The surface our binder covers is a mostly helical face of an integrase, where oily and aromatic side chains lie among a few polar ones. The binder is a nanobody, which meets this face with its three CDR loops and part of its framework.

Here is the target: MSAPSFSPAMLQLFLYARCVAAHARTPRLKFQTAAEREKTRLRKLACVTVNQMHSAWMGRLPTPEPRARLWAVLGHFPSDFGVVLTHGGQEHG

And here is the starting nanobody: QVQLQESGGGLVQAGGSLRLSCAASGYTSSIIVTGWYRQAPGKEREFVAAIASSGSARYADSVKGRFTISRDNAKNTVYLQMNSLKPEDTAVYYCAAVRLRRRLTVYWGQGTQVTVSS

Residues are numbered sequentially along each chain, not by an antibody scheme. Every structure and every effect on binding is a computed judgment of a predicted interface, not a measurement. Each step applies a few swaps together to the best design so far, which we call the parent.

We begin with alanine 50 to threonine in CDR2 and leucine 104 to glycine in CDR3. The modelled interaction gets weaker. Thr50 still rests on the target's Tyr16, but Gly104 trades leucine's contacts with the target's Phe14 and Ala17 for a backbone hydrogen bond to its His76. The nanobody's Trp108 also leaves the target's Met10. Lost hydrophobic packing is a likely cost.

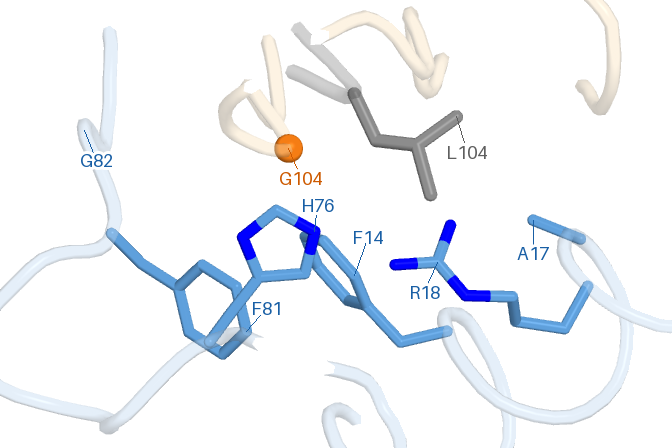
Leucine 104 to glycine near the target's Phe14, Ala17 and His76, with the old side chain gray, the new one orange and target residues blue. Here and below, any dashes link polar atoms that lie close in one sampled model; the text follows the consensus of the predictions, so the two can differ.

Next come isoleucine 32 to tryptophan in CDR1 and threonine 105 to tryptophan in CDR3, and the modelled interaction weakens. In the parent, Ile32 lies against the target's Ala17 and Val20, while Thr105 only grazes the target. The variant cannot be placed reliably, so poor accommodation of the big rings is only a guess.

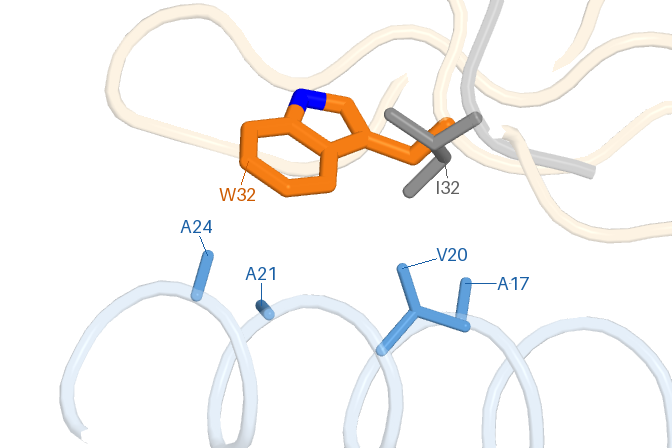
Isoleucine 32 to tryptophan, with the target's Ala17, Val20, Ala21 and Ala24.

In CDR2 we change serine 53 to arginine and alanine 57 to valine. The modelled interaction stays about the same. Ser53 only brushes the target's Val20, and arginine finds no lasting partner. Position 57 skims the target's Tyr16 before and after. Both appear peripheral, and we keep the parent.

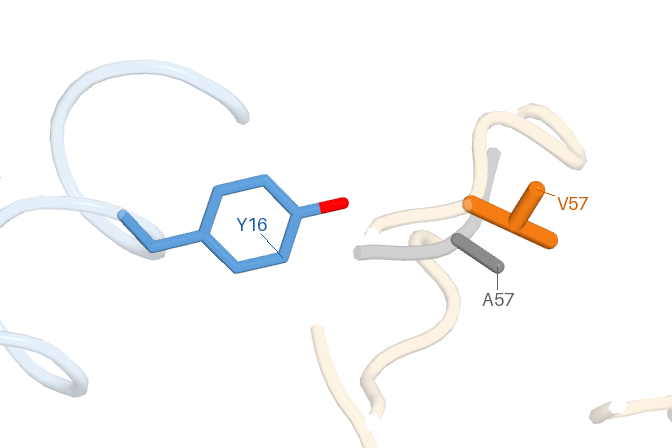
Alanine 57 to valine beside the target's Tyr16.

Now take serine 56 to arginine in CDR2, with leucine 100 to phenylalanine and leucine 104 to isoleucine in CDR3. The modelled interaction becomes much weaker. The parent has a backbone hydrogen bond between Ser56 and the target's Tyr16, and Leu104 covers the target's Phe14 and Ala17, while Leu100 hardly reaches the surface. The variant has no dependable pose, so contacts cannot tell us what fails.

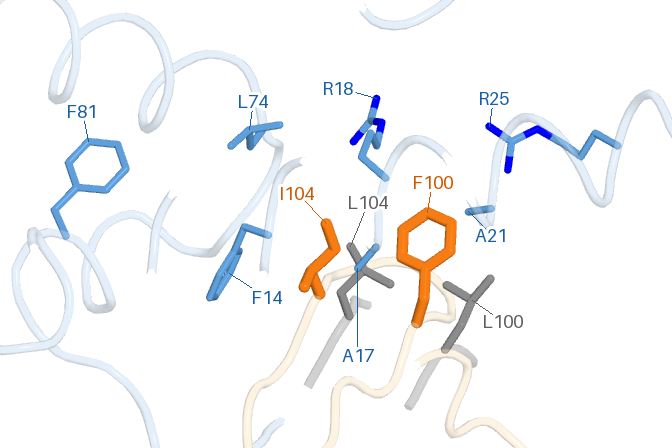
Leucine 104 to isoleucine and leucine 100 to phenylalanine, near the target's Phe14, Ala17, Arg18 and Ala21.

Serine 30 to glycine in CDR1 and arginine 102 to glycine in CDR3 leave the modelled interaction essentially unchanged. Neither position holds the target steadily before or after, so these side chains seem to contribute little. The parent stays.

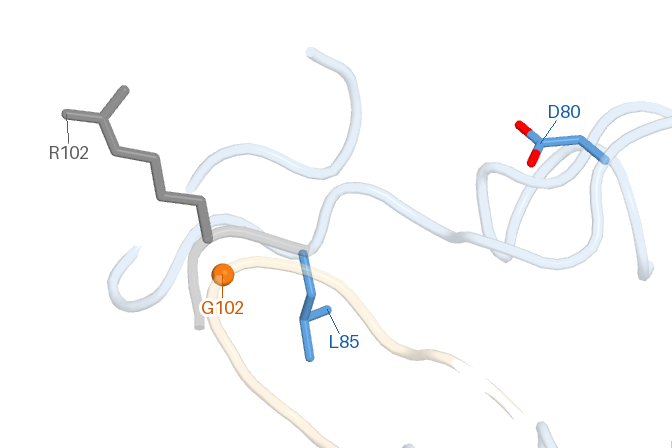
Arginine 102 to glycine, with the target's Asp80 and Leu85.

The next step pairs serine 56 to asparagine in CDR2 with valine 106 to threonine in CDR3. The modelled interaction gets stronger. Asn56 keeps the backbone hydrogen bond to the target's Tyr16, adds another bond to that residue, and reaches the target's Phe31. Thr106, shaped much like valine, still meets the target's Met10, Leu13 and Phe14. The new contacts suggest a useful role for asparagine's longer, polar side chain, although the swaps are not separated. Both go into the new parent.

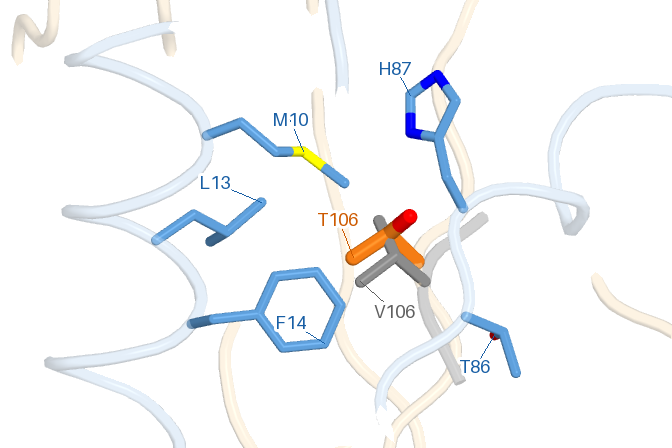
Valine 106 to threonine, with the target's Met10, Leu13 and Phe14.

On that parent we try valine 33 to isoleucine in CDR1, alanine 57 to proline in CDR2 and arginine 102 to tyrosine in CDR3. The modelled interaction weakens sharply. Ile33 meets the target's Tyr16, Ala17 and Val20 just as valine does, Pro57 remains marginal, and Tyr102 loses arginine's faint contacts. But the nanobody's Asn56 gives up its extra hydrogen bond and its contact with the target's Phe31. Proline may constrain the neighboring backbone, or the larger Ile33 may nudge the fit.

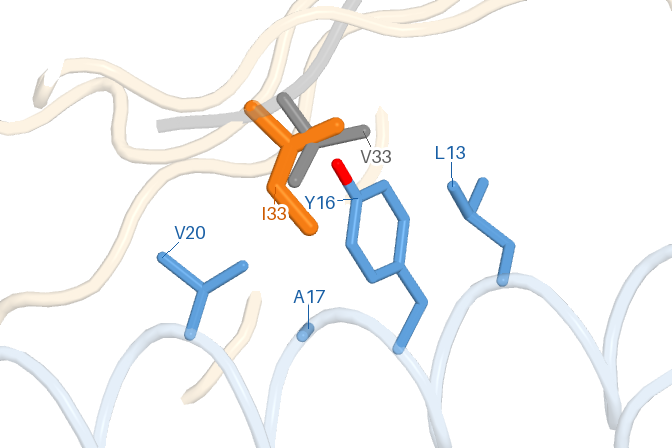
Valine 33 to isoleucine, with the target's Leu13, Tyr16, Ala17 and Val20.

With arginine 58 to lysine in CDR2, plus threonine 105 to isoleucine and threonine 106 to alanine in CDR3, the modelled interaction strengthens. Lys58 preserves arginine's arrangement, lying along the target's Tyr16 and Trp57 and hydrogen bonding to that tryptophan's backbone. Ile105 gains a contact with the target's Gly82, where threonine has no steady one. Ala106 touches only the target's Phe14, releasing Met10 and Leu13. Contacts alone do not settle the source of the gain, and all three swaps carry forward.

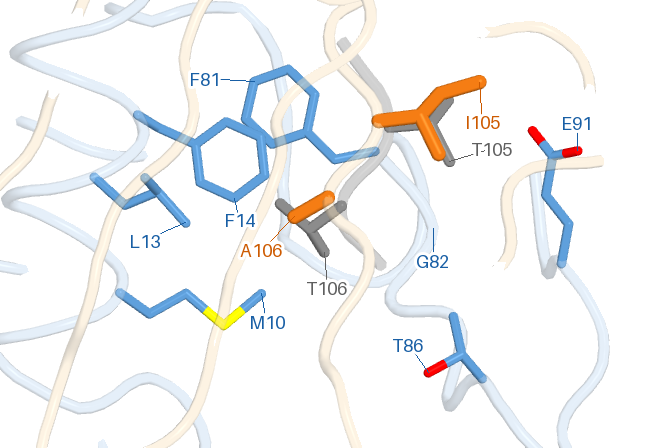
Threonine 106 to alanine and threonine 105 to isoleucine, with the target's Met10, Leu13, Phe14 and Gly82.

We then make isoleucine 32 to asparagine in CDR1, and arginine 99 to methionine and arginine 103 to asparagine in CDR3. The result is a weaker modelled interaction. Asn32 still faces the target's Ala17 and Val20, but a polar amide probably suits them less well. Position 99 stays unengaged, and position 103 loses the target's His76. The nanobody shifts, gaining some contacts but breaking backbone hydrogen bonds from its framework to the target's Val84 and Thr86.

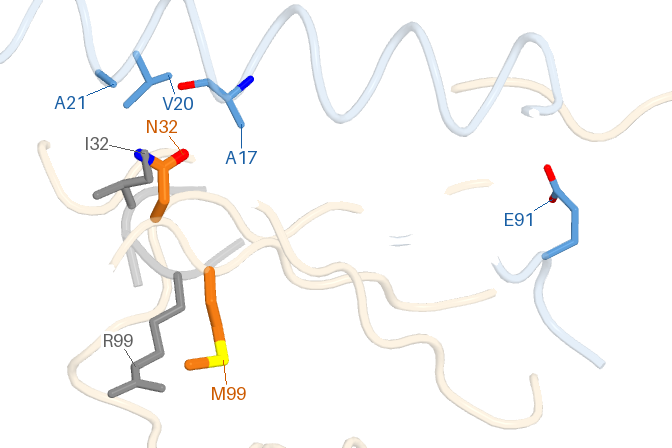
Isoleucine 32 to asparagine and arginine 99 to methionine, with the target's Ala17, Val20, Ala21 and Glu91.

Alanine 50 to tryptophan in CDR2 and arginine 103 to serine in CDR3 make the modelled interaction far weaker. In the parent, Ala50 sits against the target's Tyr16 and Arg103 against its His76. No trustworthy pose emerges for the variant. A large ring might not fit where a methyl group already touches the target, but we cannot see that directly.

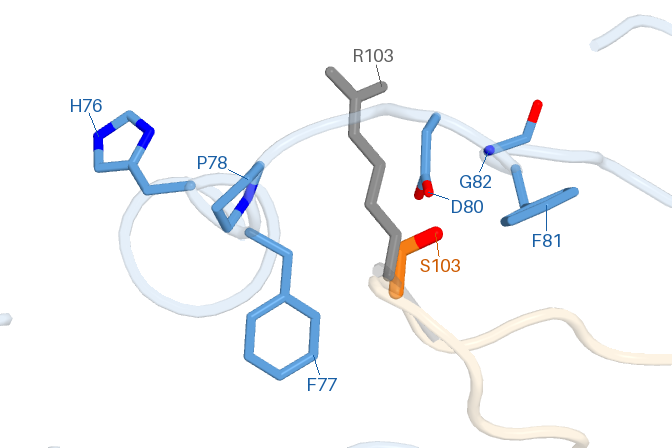
Arginine 103 to serine, near the target's His76, Phe77 and Asp80.

Staying in CDR3, we combine arginine 103 to lysine, leucine 104 to arginine and alanine 106 to valine. The modelled interaction loses strength. Lys103 lets go of the target's His76, while Val106 adds a contact with its Leu13. Arg104 reaches His76 but abandons the target's Phe14 and Ala17, and brings a positive charge close to its Arg18. Repulsion in place of oily packing is a plausible penalty.

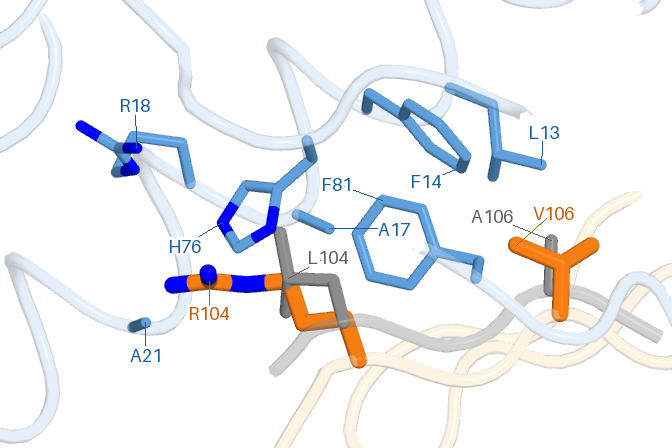
Leucine 104 to arginine and alanine 106 to valine, with the target's Leu13, Phe14, Ala17, Arg18 and His76.

Another CDR3 step joins alanine 96 to histidine with leucine 104 to arginine, and the modelled interaction gets much weaker. His96 presses against the target's Leu13, which alanine only skims, and the nanobody's Trp108 loses that same leucine. Arg104 retains the target's Phe14 this time, but again sits by its Arg18. Both arginine variants also pull the nanobody's Ile32 off the target's Val20. The recurring pattern argues against positive charge here, and histidine may add crowding.

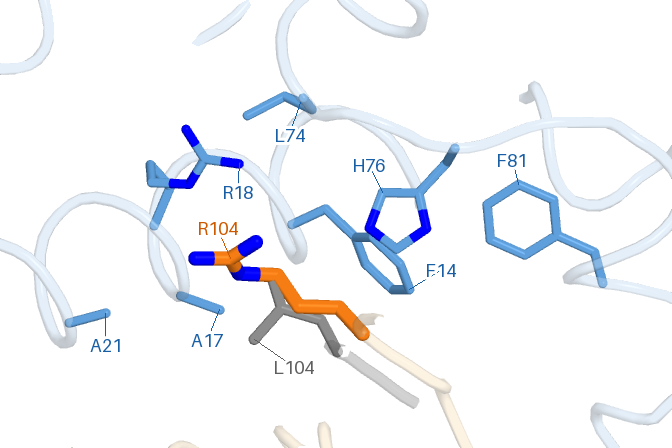
Leucine 104 to arginine, with the target's Phe14, Ala17, Arg18 and His76.

Back in CDR2, alanine 52 to arginine and asparagine 56 to leucine weaken the modelled interaction. Arg52 extends alanine's contact with the target's Val20 to its Tyr16 and Phe31. Leu56, however, loses both hydrogen bonds to Tyr16 and the contact with Phe31, and the pose moves. Extra packing apparently does not make up for those polar links.

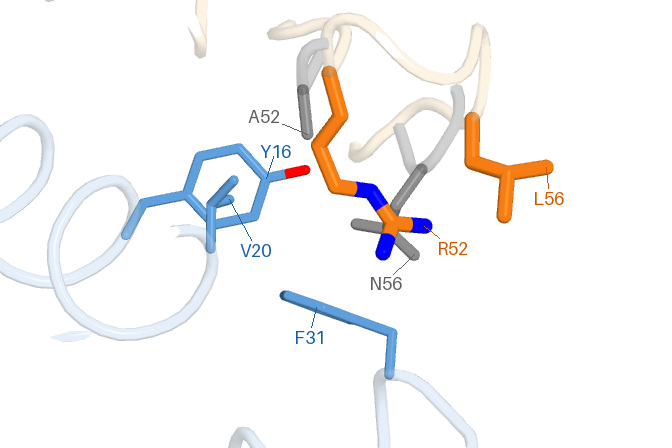
Alanine 52 to arginine and asparagine 56 to leucine, with the target's Tyr16, Val20 and Phe31.

Now we make alanine 57 to threonine in CDR2 and alanine 106 to proline in CDR3. The modelled interaction grows stronger. Thr57 stays at the fringe of the target's Tyr16. Pro106 keeps the target's Phe14 and recovers its Met10, so the compact, nonpolar ring may suit this patch while stiffening the loop. The pose shifts, and framework contacts with the target's Leu13, Val84 and Thr86 disappear, which suggests they are dispensable. This becomes the parent.

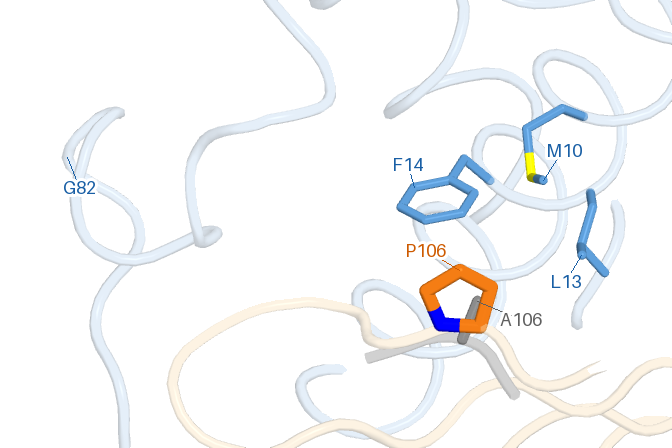
Alanine 106 to proline, with the target's Met10, Leu13 and Phe14.

From there, lysine 58 to glutamine in CDR2 and proline 106 to leucine in CDR3 give a weaker modelled interaction. Gln58 reproduces lysine's contacts, though without the charge. Leu106 moves from the target's Met10 and Phe14 to its Leu13 and Val83, and in the shifted pose the nanobody's Trp108 also loses Met10. Leucine may reach too far for this spot.

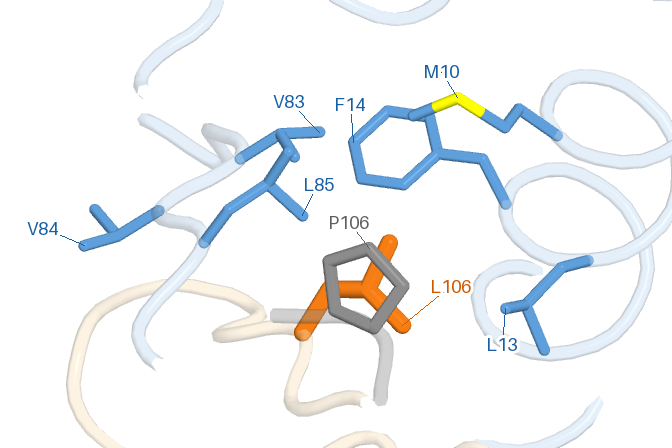
Proline 106 to leucine, with the target's Met10, Leu13, Phe14 and Val83.

We next combine valine 33 to isoleucine in CDR1 with leucine 100 to alanine and leucine 104 to isoleucine in CDR3. The modelled interaction is far weaker. Ala100 loses leucine's contact with the target's Phe77. Both isoleucines keep their predecessors' partners, and Ile104 adds the target's Arg18, yet the pose changes and the nanobody's Val98 leaves the target's Ala17. Each isoleucine has appeared in an earlier large drop, hinting that exact shape matters, though neither is tested alone.

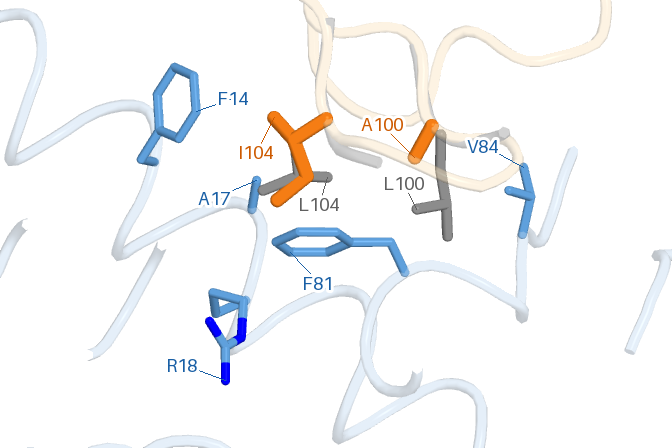
Leucine 104 to isoleucine and leucine 100 to alanine near the target's Phe14, Ala17 and Arg18, with the old binder laid onto the new pose.

Valine 98 to tryptophan and arginine 103 to isoleucine, both in CDR3, leave the modelled interaction weaker. Trp98 adds the target's Phe14 to valine's partners, Leu13 and Ala17. Ile103 settles on the target's Ala17 and Ala21, where arginine only grazes its Phe77. But the nanobody moves, its Ile32 leaves Ala17, and its framework Tyr37 loses a hydrogen bond to the target's Gln12. The new packing seems to displace a better arrangement.

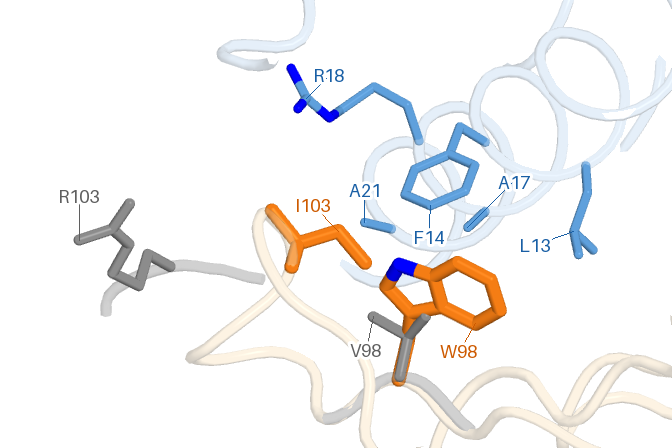
Valine 98 to tryptophan and arginine 103 to isoleucine near the target's Leu13, Phe14, Ala17 and Ala21, with the old binder laid onto the new pose.

Then we take isoleucine 32 to tryptophan in CDR1, serine 54 to arginine in CDR2 and arginine 102 to leucine in CDR3. The modelled interaction weakens greatly. Trp32 keeps the target's Val20 but trades its Ala17 for Ala21 and Ala24. Arg54 also reaches Ala24, where serine only brushes the target's His23, and Leu102 finds no stable partner. The pose shifts, perhaps to accommodate the bulk, but the contacts do not explain so large a drop.

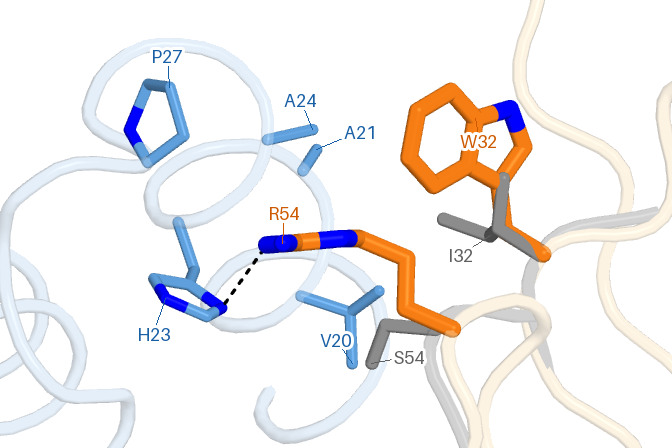
Isoleucine 32 to tryptophan and serine 54 to arginine near the target's Val20, Ala21, His23 and Ala24, with the old binder laid onto the new pose.

The best design overall is therefore the parent carrying Asn56, Thr57, Lys58, Ile105 and Pro106. Its interface is confidently predicted, and its modelled interaction is far stronger than the starting nanobody's.

Its sequence is: QVQLQESGGGLVQAGGSLRLSCAASGYTSSIIVTGWYRQAPGKEREFVAAIASSGNTKYADSVKGRFTISRDNAKNTVYLQMNSLKPEDTAVYYCAAVRLRRRLIPYWGQGTQVTVSS

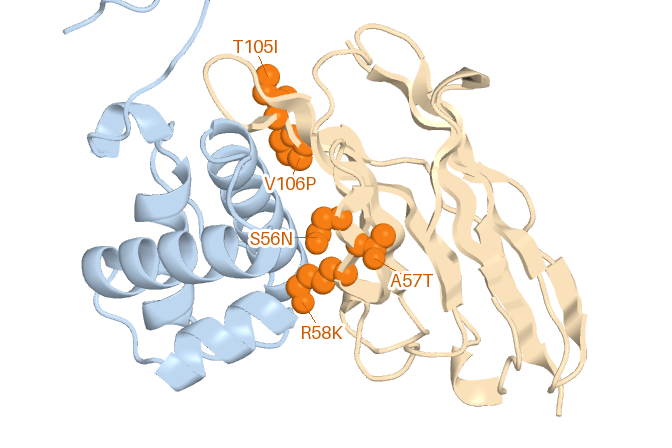
The final complex, with the target pale blue, the binder pale orange and side chains that differ from the start as orange spheres.

So what does this target want? Because the swaps come in groups, we are reading patterns. The predictions favor modest hydrophobic side chains along the target's helix from Met10 to Val20: the nanobody's Ile32, Val33, Ala50, Ala52, Val98 and Leu104, with a compact residue such as proline at 106. Its Leu100 adds a contact with the target's Phe77.

Around the target's Tyr16, the predictions favor hydrogen bonding from Asn56, and a long side chain such as Lys58 stretching to the target's Trp57. The framework completes the interface, with Tyr37 bonding to the target's Gln12, Phe47 resting on that glutamine, and Arg45 and Trp108 covering the target's Ala9 and Met10.

The predictions disfavor large rings at nanobody positions 32, 50, 96 and 98, a polar group at 32, and the loss of hydrogen bonding at 56. Every design that replaces Leu104 is predicted to bind more weakly, and positive charge there, beside the target's Arg18, looks especially unsuitable. Above all, they favor side chains that fit the existing arrangement over ones that add contacts by disturbing it.